# Mutating a minibinder against a Peptidase A2 domain-containing protein

The target is a bacterial Peptidase A2 domain-containing protein.

Target sequence: MGTFFQTIEIAASLSGPFEAIEVLVDTGASYTWIPSPALSRLDTVPLFREQFILADGSIIEREATQIVVRLKDRSLFTICIYGDEGSMPLLGAVTLEEFGLGVDPINKRLIRVPLYLV

Starting binder: DILEEIEERMREFFRYMRRMYRGRLDDEEIREFIEHAKRLLRLIIRALRDGDLDDDEREDLRAVAELVERYYARAARVLRRRRRRQ

All structures and changes in binding described here are computed predictions, not measurements.

## Step 1: Glu7→Asp and Val64→Asn

On binder helix 1, Glu7 meets target Ser13, Gln66 and Phe77 and hydrogen-bonds to the Leu14 backbone. Val64, on binder helix 3, also rests against Phe77.

Predicted binding is much stronger, and this becomes the current lead. Asp7 keeps the same contacts, while Asn64 lies against target Leu76 and Phe77 and hydrogen-bonds to the backbone of Ser75 and Phe77. An amide suits exposed strand backbone, which may explain the gain, although the two mutations are not separated.

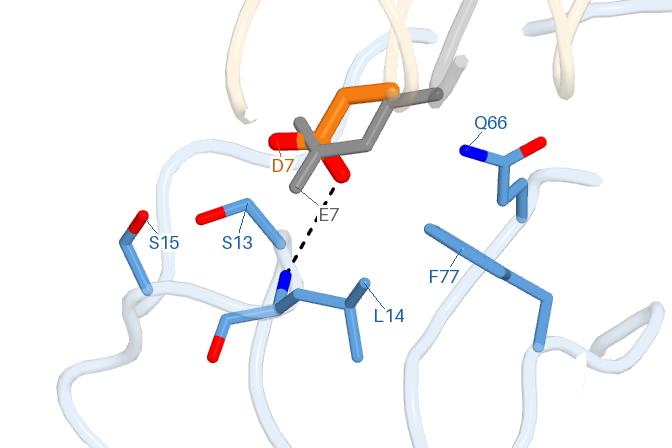
Glu7→Asp, with the old side chain gray, the new one orange, and target Ser13, Leu14, Ser15, Gln66 and Phe77 blue. Here and below, any dashes link polar atoms that lie close in one sampled model; some don't hold up in repeat predictions, and the text doesn't count them.

## Step 2: Leu3→Ala, Arg18→Lys and Leu67→Gly

In helix 1, Leu3 grazes target Ser15, while Arg18 contacts target Phe48, bonds to the Arg49 backbone and pairs with Glu50. Leu67, in helix 3, leans on target Glu98.

The variant ranks far lower, and the binder can no longer be placed reliably. With no contacts to read, I can only suspect that lysine misses arginine's hydrogen bonds or that glycine loosens the helix.

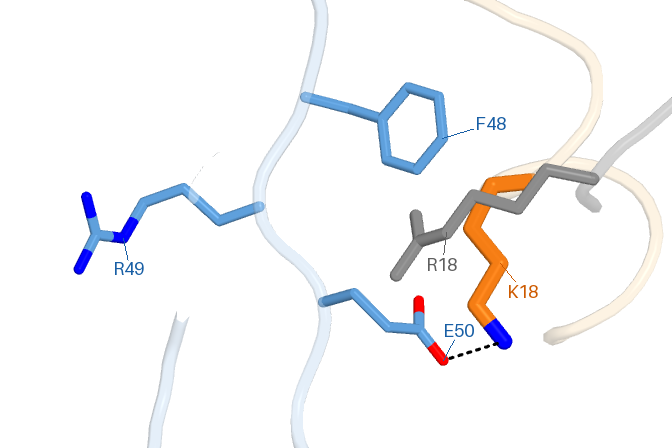
Arg18→Lys beside target Phe48, Arg49 and Glu50.

## Step 3: Arg15→Glu and Tyr21→Arg

Both sit in helix 1, where Arg15 hydrogen-bonds to the backbone of target Leu47 and Tyr21 currently has no lasting partner.

Predicted affinity is essentially unchanged, so the lead stays. Glu15 rests against target Leu47, and Arg21 hydrogen-bonds to target Tyr31. New bonds, including one from binder Arg11 to the target Val45 backbone, may offset the one lost.

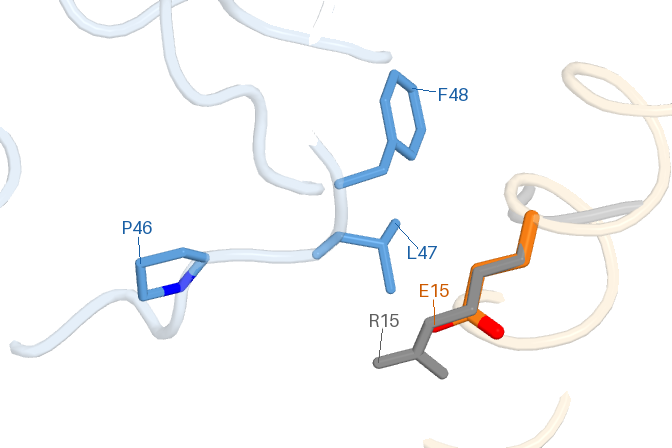
Arg15→Glu near target Pro46, Leu47 and Phe48.

## Step 4: Arg15→Glu and Met17→Lys

Arg15, with its bond to target Leu47, is now replaced together with nearby Met17, which only brushes target Ile79.

This pair scores far below the current lead. Lys17 reaches Ile79 and forms a salt bridge with target Glu98, but Glu15 merely skims target Phe48. The backbones of binder Asp7 and Arg11 lose their bonds to target Gln66, and Asp7 leaves target Phe77, suggesting that helix 1 sits less well.

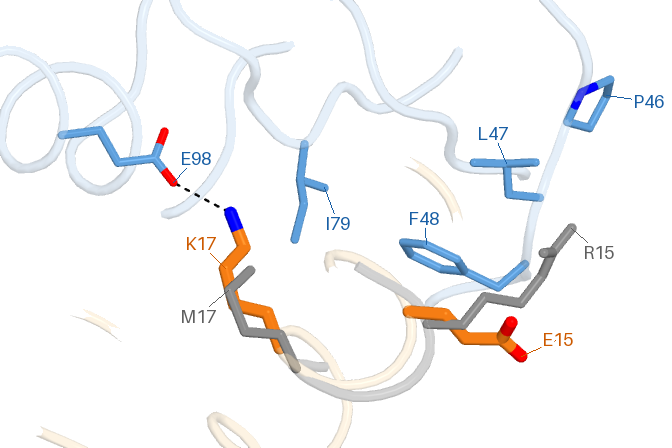
Met17→Lys and Arg15→Glu with target Leu47, Phe48, Ile79 and Glu98.

## Step 5: Ile6→Val, Phe14→Ala and Tyr16→Phe

Phe14, midway along helix 1, lies across target Gln66, Phe77, Thr78 and Ile79. Binder Ile6 hardly reaches Phe77, and Tyr16 makes no consistent contact.

The design ranks level with the lead and is not kept. Ala14 retains only Gln66, but the binder's Met10 backbone now bonds to that glutamine, and its Tyr21 meets target Val94. The helix may settle enough to compensate for the missing ring.

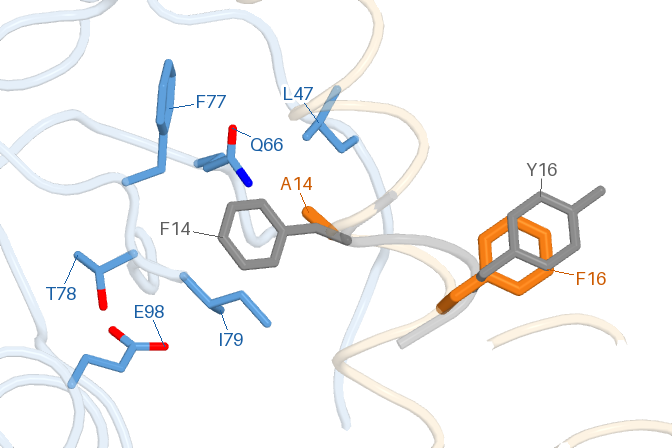
Phe14→Ala and Tyr16→Phe with target residues including Gln66, Phe77, Thr78 and Ile79.

## Step 6: Met17→Lys and Ala63→Asp

Met17 lightly touches target Ile79, while Ala63, on helix 3, sits just within reach of target Arg74 and Leu76.

Predicted binding holds steady, and the lead stands. Asp63 contacts target Arg74 and Lys17 approaches target Glu98, but neither makes a salt bridge, perhaps explaining why complementary charges add so little.

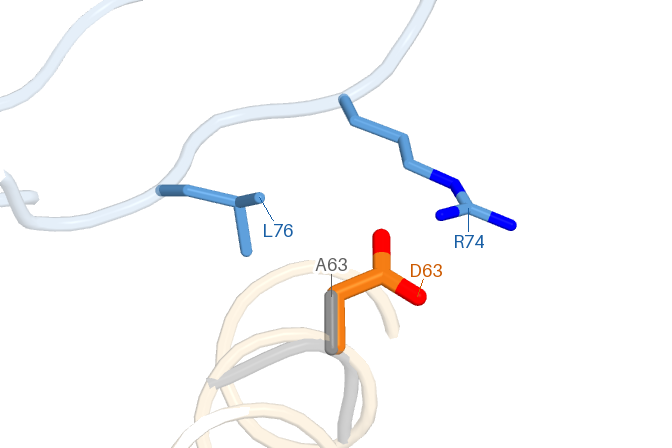
Ala63→Asp next to target Arg74 and Leu76.

## Step 7: Phe14→Ala, Arg15→Glu and Met17→Lys

Three familiar mutations come together. Phe14 covers target Gln66 and the strand from Phe77 to Ile79, Arg15 bonds to target Leu47, and Met17 grazes Ile79.

The combination scores above the current lead and replaces it. Ala14 touches Gln66, Glu15 skims target Phe48, and Lys17 pairs with target Glu98. Gln66 now bonds to the binder backbone at Met10 instead of Asp7 and Arg11, and binder Tyr21 gains target Val94.

Only Ala14 distinguishes this design from step 4, so the small side chain matters greatly in this setting, though it brought no evident gain in step 5. Removing the ring probably lets the helix seat well while Lys17 makes its salt bridge.

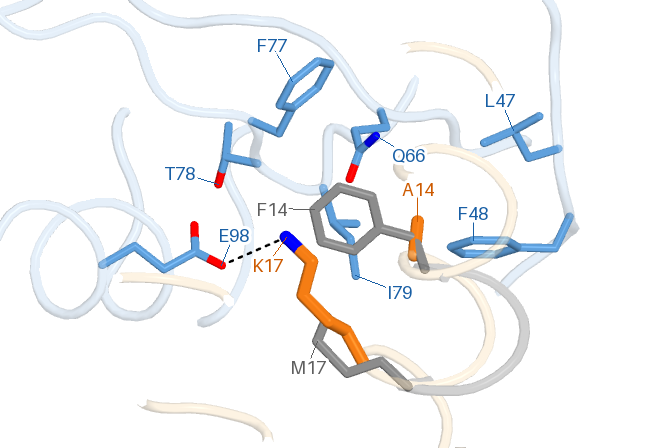
Phe14→Ala and Met17→Lys with target residues including Gln66, Phe77, Ile79 and Glu98.

## Step 8: Ile6→Val, Ala63→Asp and Arg84→Ala

Neither Ile6 nor Arg84, late in helix 3, holds onto the target, and Ala63 only brushes target Leu76.

There is no real change in predicted affinity, and the mutations are dropped. Val6 grazes target Leu14, and Asp63 now forms a salt bridge with target Arg74. Binder Arg70 also comes near that arginine, so repulsion may cancel the benefit.

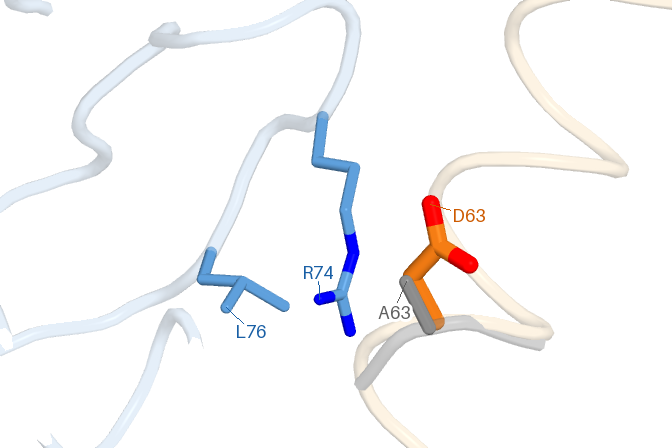
Ala63→Asp with target Arg74 and Leu76.

## Step 9: Met10→Phe and Arg11→Leu

In helix 1, Met10 lies against target Phe77, its backbone bonded to target Gln66, and Arg11 rests on target Leu47.

The result scores alongside the lead, which stays. Phe10 and Leu11 preserve those contacts, and binder Lys17 adds target Ile79. Extra hydrophobic character here apparently buys little.

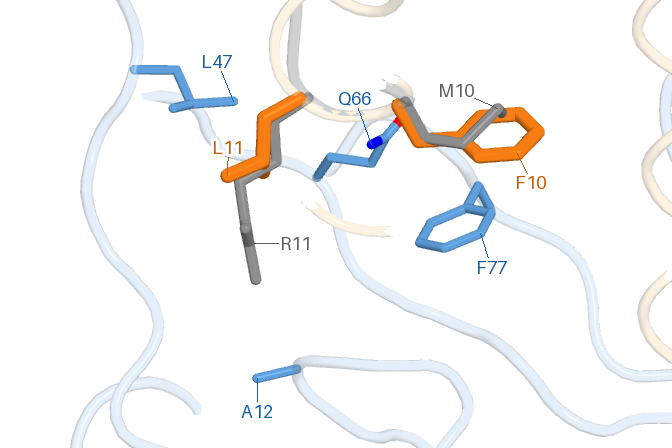
Met10→Phe and Arg11→Leu among target Ala12, Leu47, Gln66 and Phe77.

## Step 10: Glu15→Phe and Lys17→Val

Glu15 makes only glancing contact with target Phe48, whereas Lys17 holds the salt bridge to target Glu98.

Predicted binding is about the same, and neither mutation is retained. Phe15 covers target Leu47 and Phe48, and Val17 meets target Ile79. This nonpolar contact may balance the loss of the Lys17 bridge and of another between binder Arg74 and target Glu97.

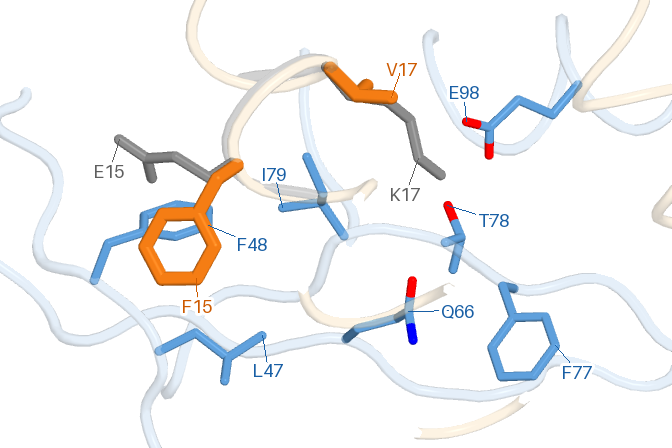
Lys17→Val and Glu15→Phe with target residues including Leu47, Phe48, Ile79 and Glu98.

## Step 11: Asp1→Ser and Met10→Ala

Asp1, at the binder's N-terminus, has no stable target contact. Met10 sits against target Phe77 and bonds through its backbone to target Gln66.

Predicted affinity is higher, giving a new lead. Ser1 remains free, Ala10 keeps both interactions, and binder Ile6 now joins it on Phe77. I suspect the smaller residue permits a closer fit, though a contribution from Ser1 cannot be excluded.

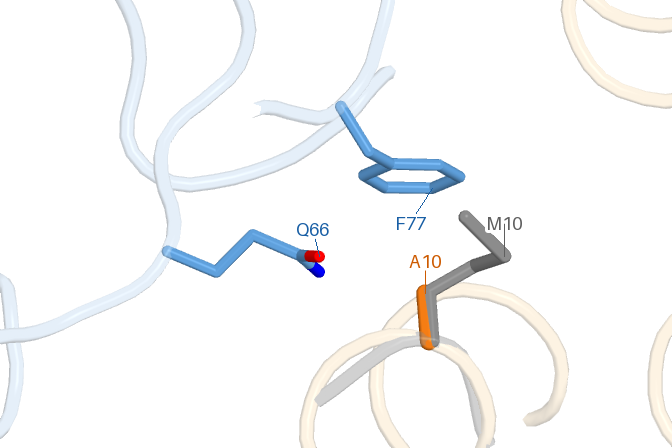
Met10→Ala facing target Gln66 and Phe77.

## Step 12: Ala10→Met, Arg18→Leu and Asn64→Phe

Ala10 adjoins target Phe77. Arg18 bonds to the target's Arg49 backbone and Glu50 carboxylate, and Asn64 to the backbone of target Ser75 and Phe77.

Predicted binding is much weaker. Leu18 and Phe64 still touch their target neighbours, but their side chains cannot supply those polar bonds, the likeliest cost. Met10 keeps alanine's contacts, while binder Ile6 loses Phe77. The blame cannot be divided among the three.

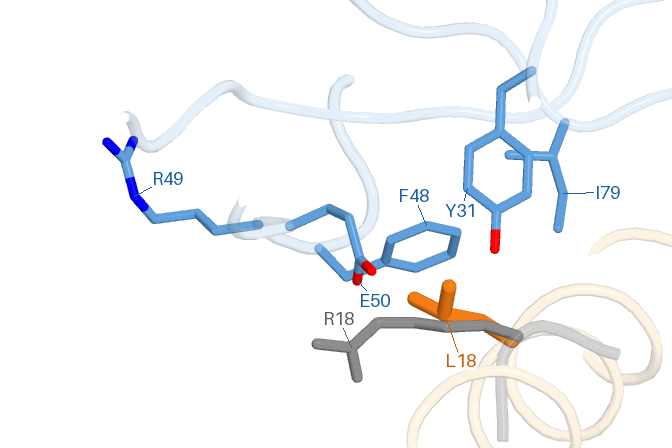
Arg18→Leu amid target Tyr31, Phe48, Arg49, Glu50 and Ile79.

## Step 13: Leu61→Lys and Arg70→Val

On helix 3, Leu61 grazes target Leu14. Arg70 hydrogen-bonds to the backbone of target Glu97 and Glu98 and touches Leu115, though it lies near the target's positive Arg74.

This variant ranks lower than the current lead. Val70 has no lasting contact, Lys61 presses against Leu14, and binder Asp7 loses its bond to the Leu14 backbone. Either site could account for the decline.

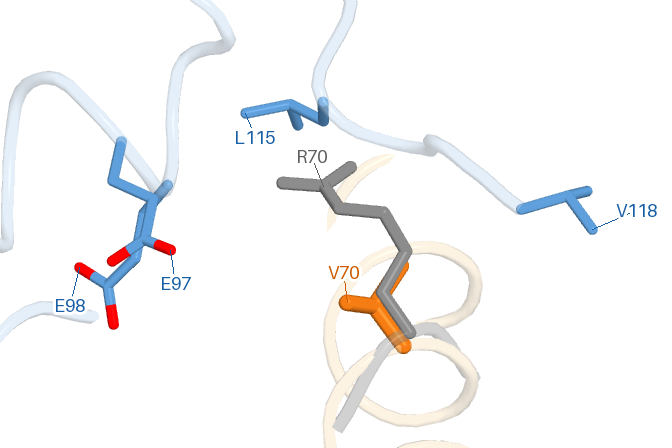
Arg70→Val opposite target Glu97, Glu98, Leu115 and Val118.

## Step 14: Ala14→Arg and Glu15→Thr

Ala14 sits against target Gln66, with Glu15 at the fringe of target Phe48.

The design scores far below the lead. Thr15 makes only faint contacts, yet Arg14 looks well connected, reaching target Thr78 and Ile79, the Phe77 backbone and the Glu98 carboxylate. However, binder Ala10 loses its bond to Gln66, and binder Arg18 and Leu67 lose packing against target Glu50 and Leu76, respectively. The long side chain may make its contacts at the expense of the surrounding fit.

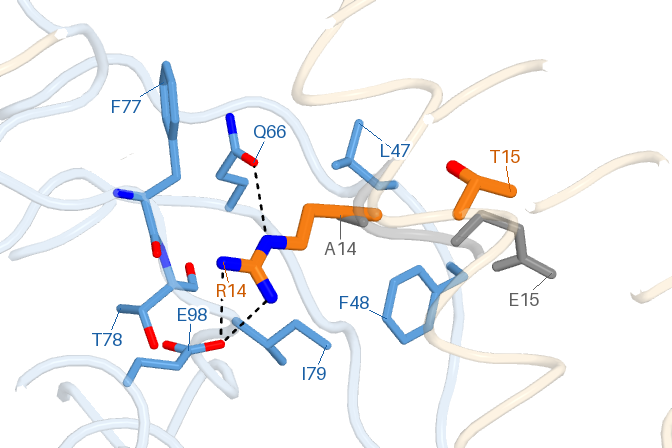
Ala14→Arg and Glu15→Thr with target residues including Phe48, Gln66, Phe77, Ile79 and Glu98.

## Step 15: Ala10→Met, Tyr21→Arg and Asp52→Glu

Ala10 contacts target Gln66 and Phe77, Tyr21 leans on target Val94, and Asp52, in a binder loop, has no regular partner.

Predicted affinity is lower. Arg21 keeps Val94 and pairs with target Glu97, but binder Arg74 loses that same partner, so one salt bridge replaces another. Met10 retains alanine's contacts, yet binder Ile6 again leaves Phe77, consistent with a preference for alanine at position 10.

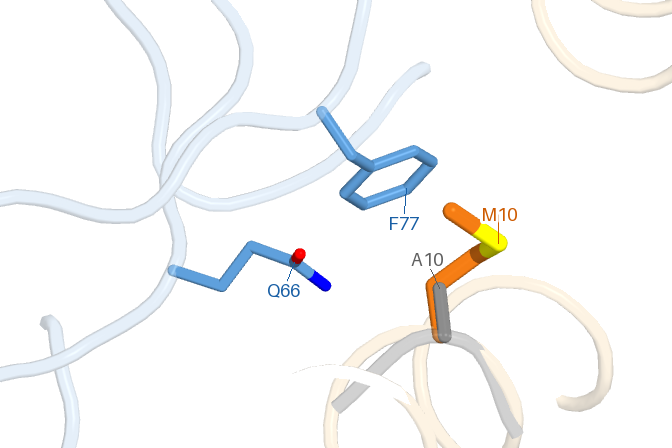
Ala10→Met beside target Gln66 and Phe77.

## Step 16: Ile6→Met and Ala14→Pro

Along helix 1, Ile6 rests on target Phe77 and Ala14 on target Gln66.

The pair ranks far lower. Pro14 touches target Gln66 and Ile79, but Met6 finds no steady partner, and binder Asp7 loses its bond to target Leu14. Proline lacks the amide hydrogen a helix needs, so distortion of helix 1 is a plausible cause.

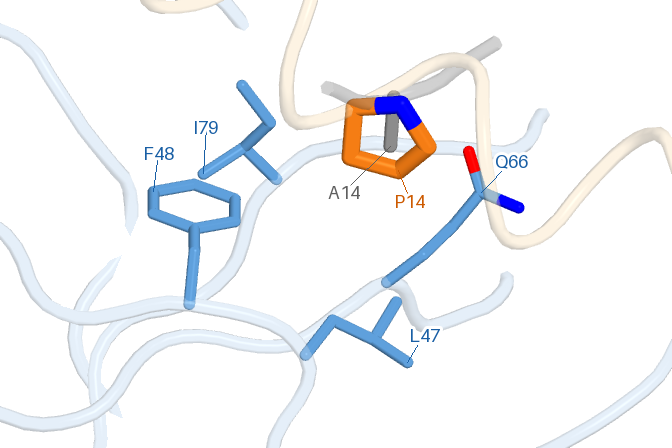
Ala14→Pro near target Leu47, Phe48, Gln66 and Ile79.

## Step 17: Leu3→Phe and Arg70→Asp

Leu3 skims target Ser15. Arg70 engages target Leu115 and the backbone of Glu97 and Glu98, close to target Arg74.

Predicted binding is comparable, and the lead is retained. Asp70 gives up arginine's contacts, while Phe3 settles on target Leu14 and binder Asp7 gains a hydrogen bond to target Ser13. These gains, plus relief of charge repulsion, may compensate; Arg70 does not appear indispensable.

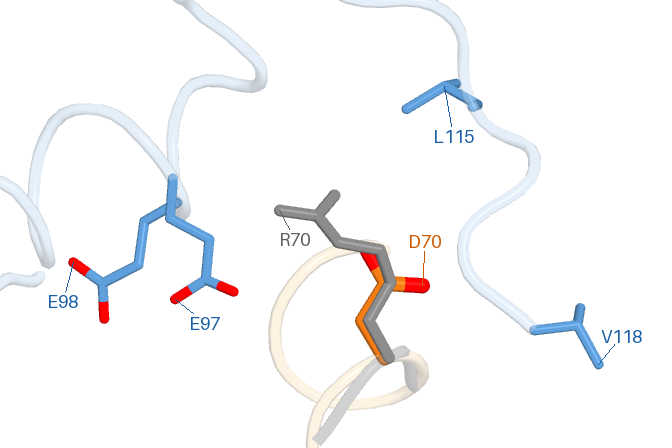
Arg70→Asp with target Glu97, Glu98, Leu115 and Val118.

## The final design and what the predictions favor

The best design is the lead from step 11, carrying Asp1→Ser, Glu7→Asp, Met10→Ala, Phe14→Ala, Arg15→Glu, Met17→Lys and Val64→Asn. It ranks far higher than the start, with a confidently modelled interface.

Final sequence: SILEEIDERAREFAEYKRRMYRGRLDDEEIREFIEHAKRLLRLIIRALRDGDLDDDEREDLRANAELVERYYARAARVLRRRRRRQ

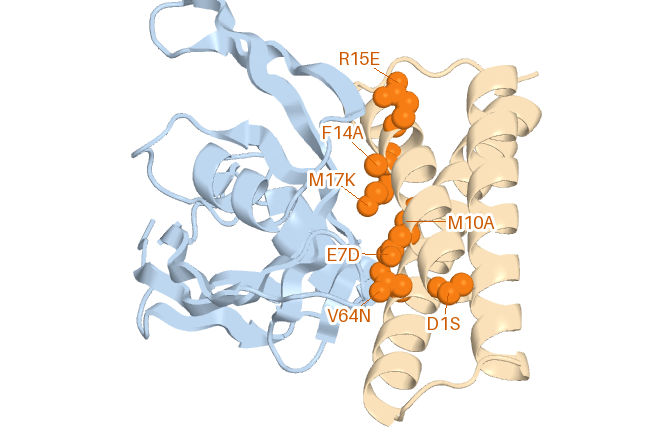
The final complex, with the target pale blue, the binder pale orange and side chains that differ from the start as orange spheres.

The predictions favor polar side chains that hydrogen-bond to the target's backbone: binder Asp7 to Leu14, Arg18 to Arg49, and Asn64 to Ser75 and Phe77. Where helix 1 crosses target Gln66 and Phe77, they favor small residues, with alanine at binder position 10 and, in company with Glu15 and Lys17, at 14. Binder Ile6, Tyr21 and Leu67 supply nonpolar contact with target Phe77, Val94 and Leu76, respectively.

Complementary charges surround this core in the preferred model. Binder Lys17 pairs with target Glu98, which binder Tyr71 also hydrogen-bonds. Binder Arg18 and Arg22 meet target Glu50, binder Arg74 meets target Glu97, and binder Glu66 meets target Arg74.

The changes to avoid, judging from combined mutations, are arginine or proline at binder position 14, glycine at 67, and hydrophobic replacements for Arg18 and Asn64. An added salt bridge or larger side chain is not enough in itself: predicted binding seems to depend more on keeping both helices seated with their hydrogen bonds to the target intact.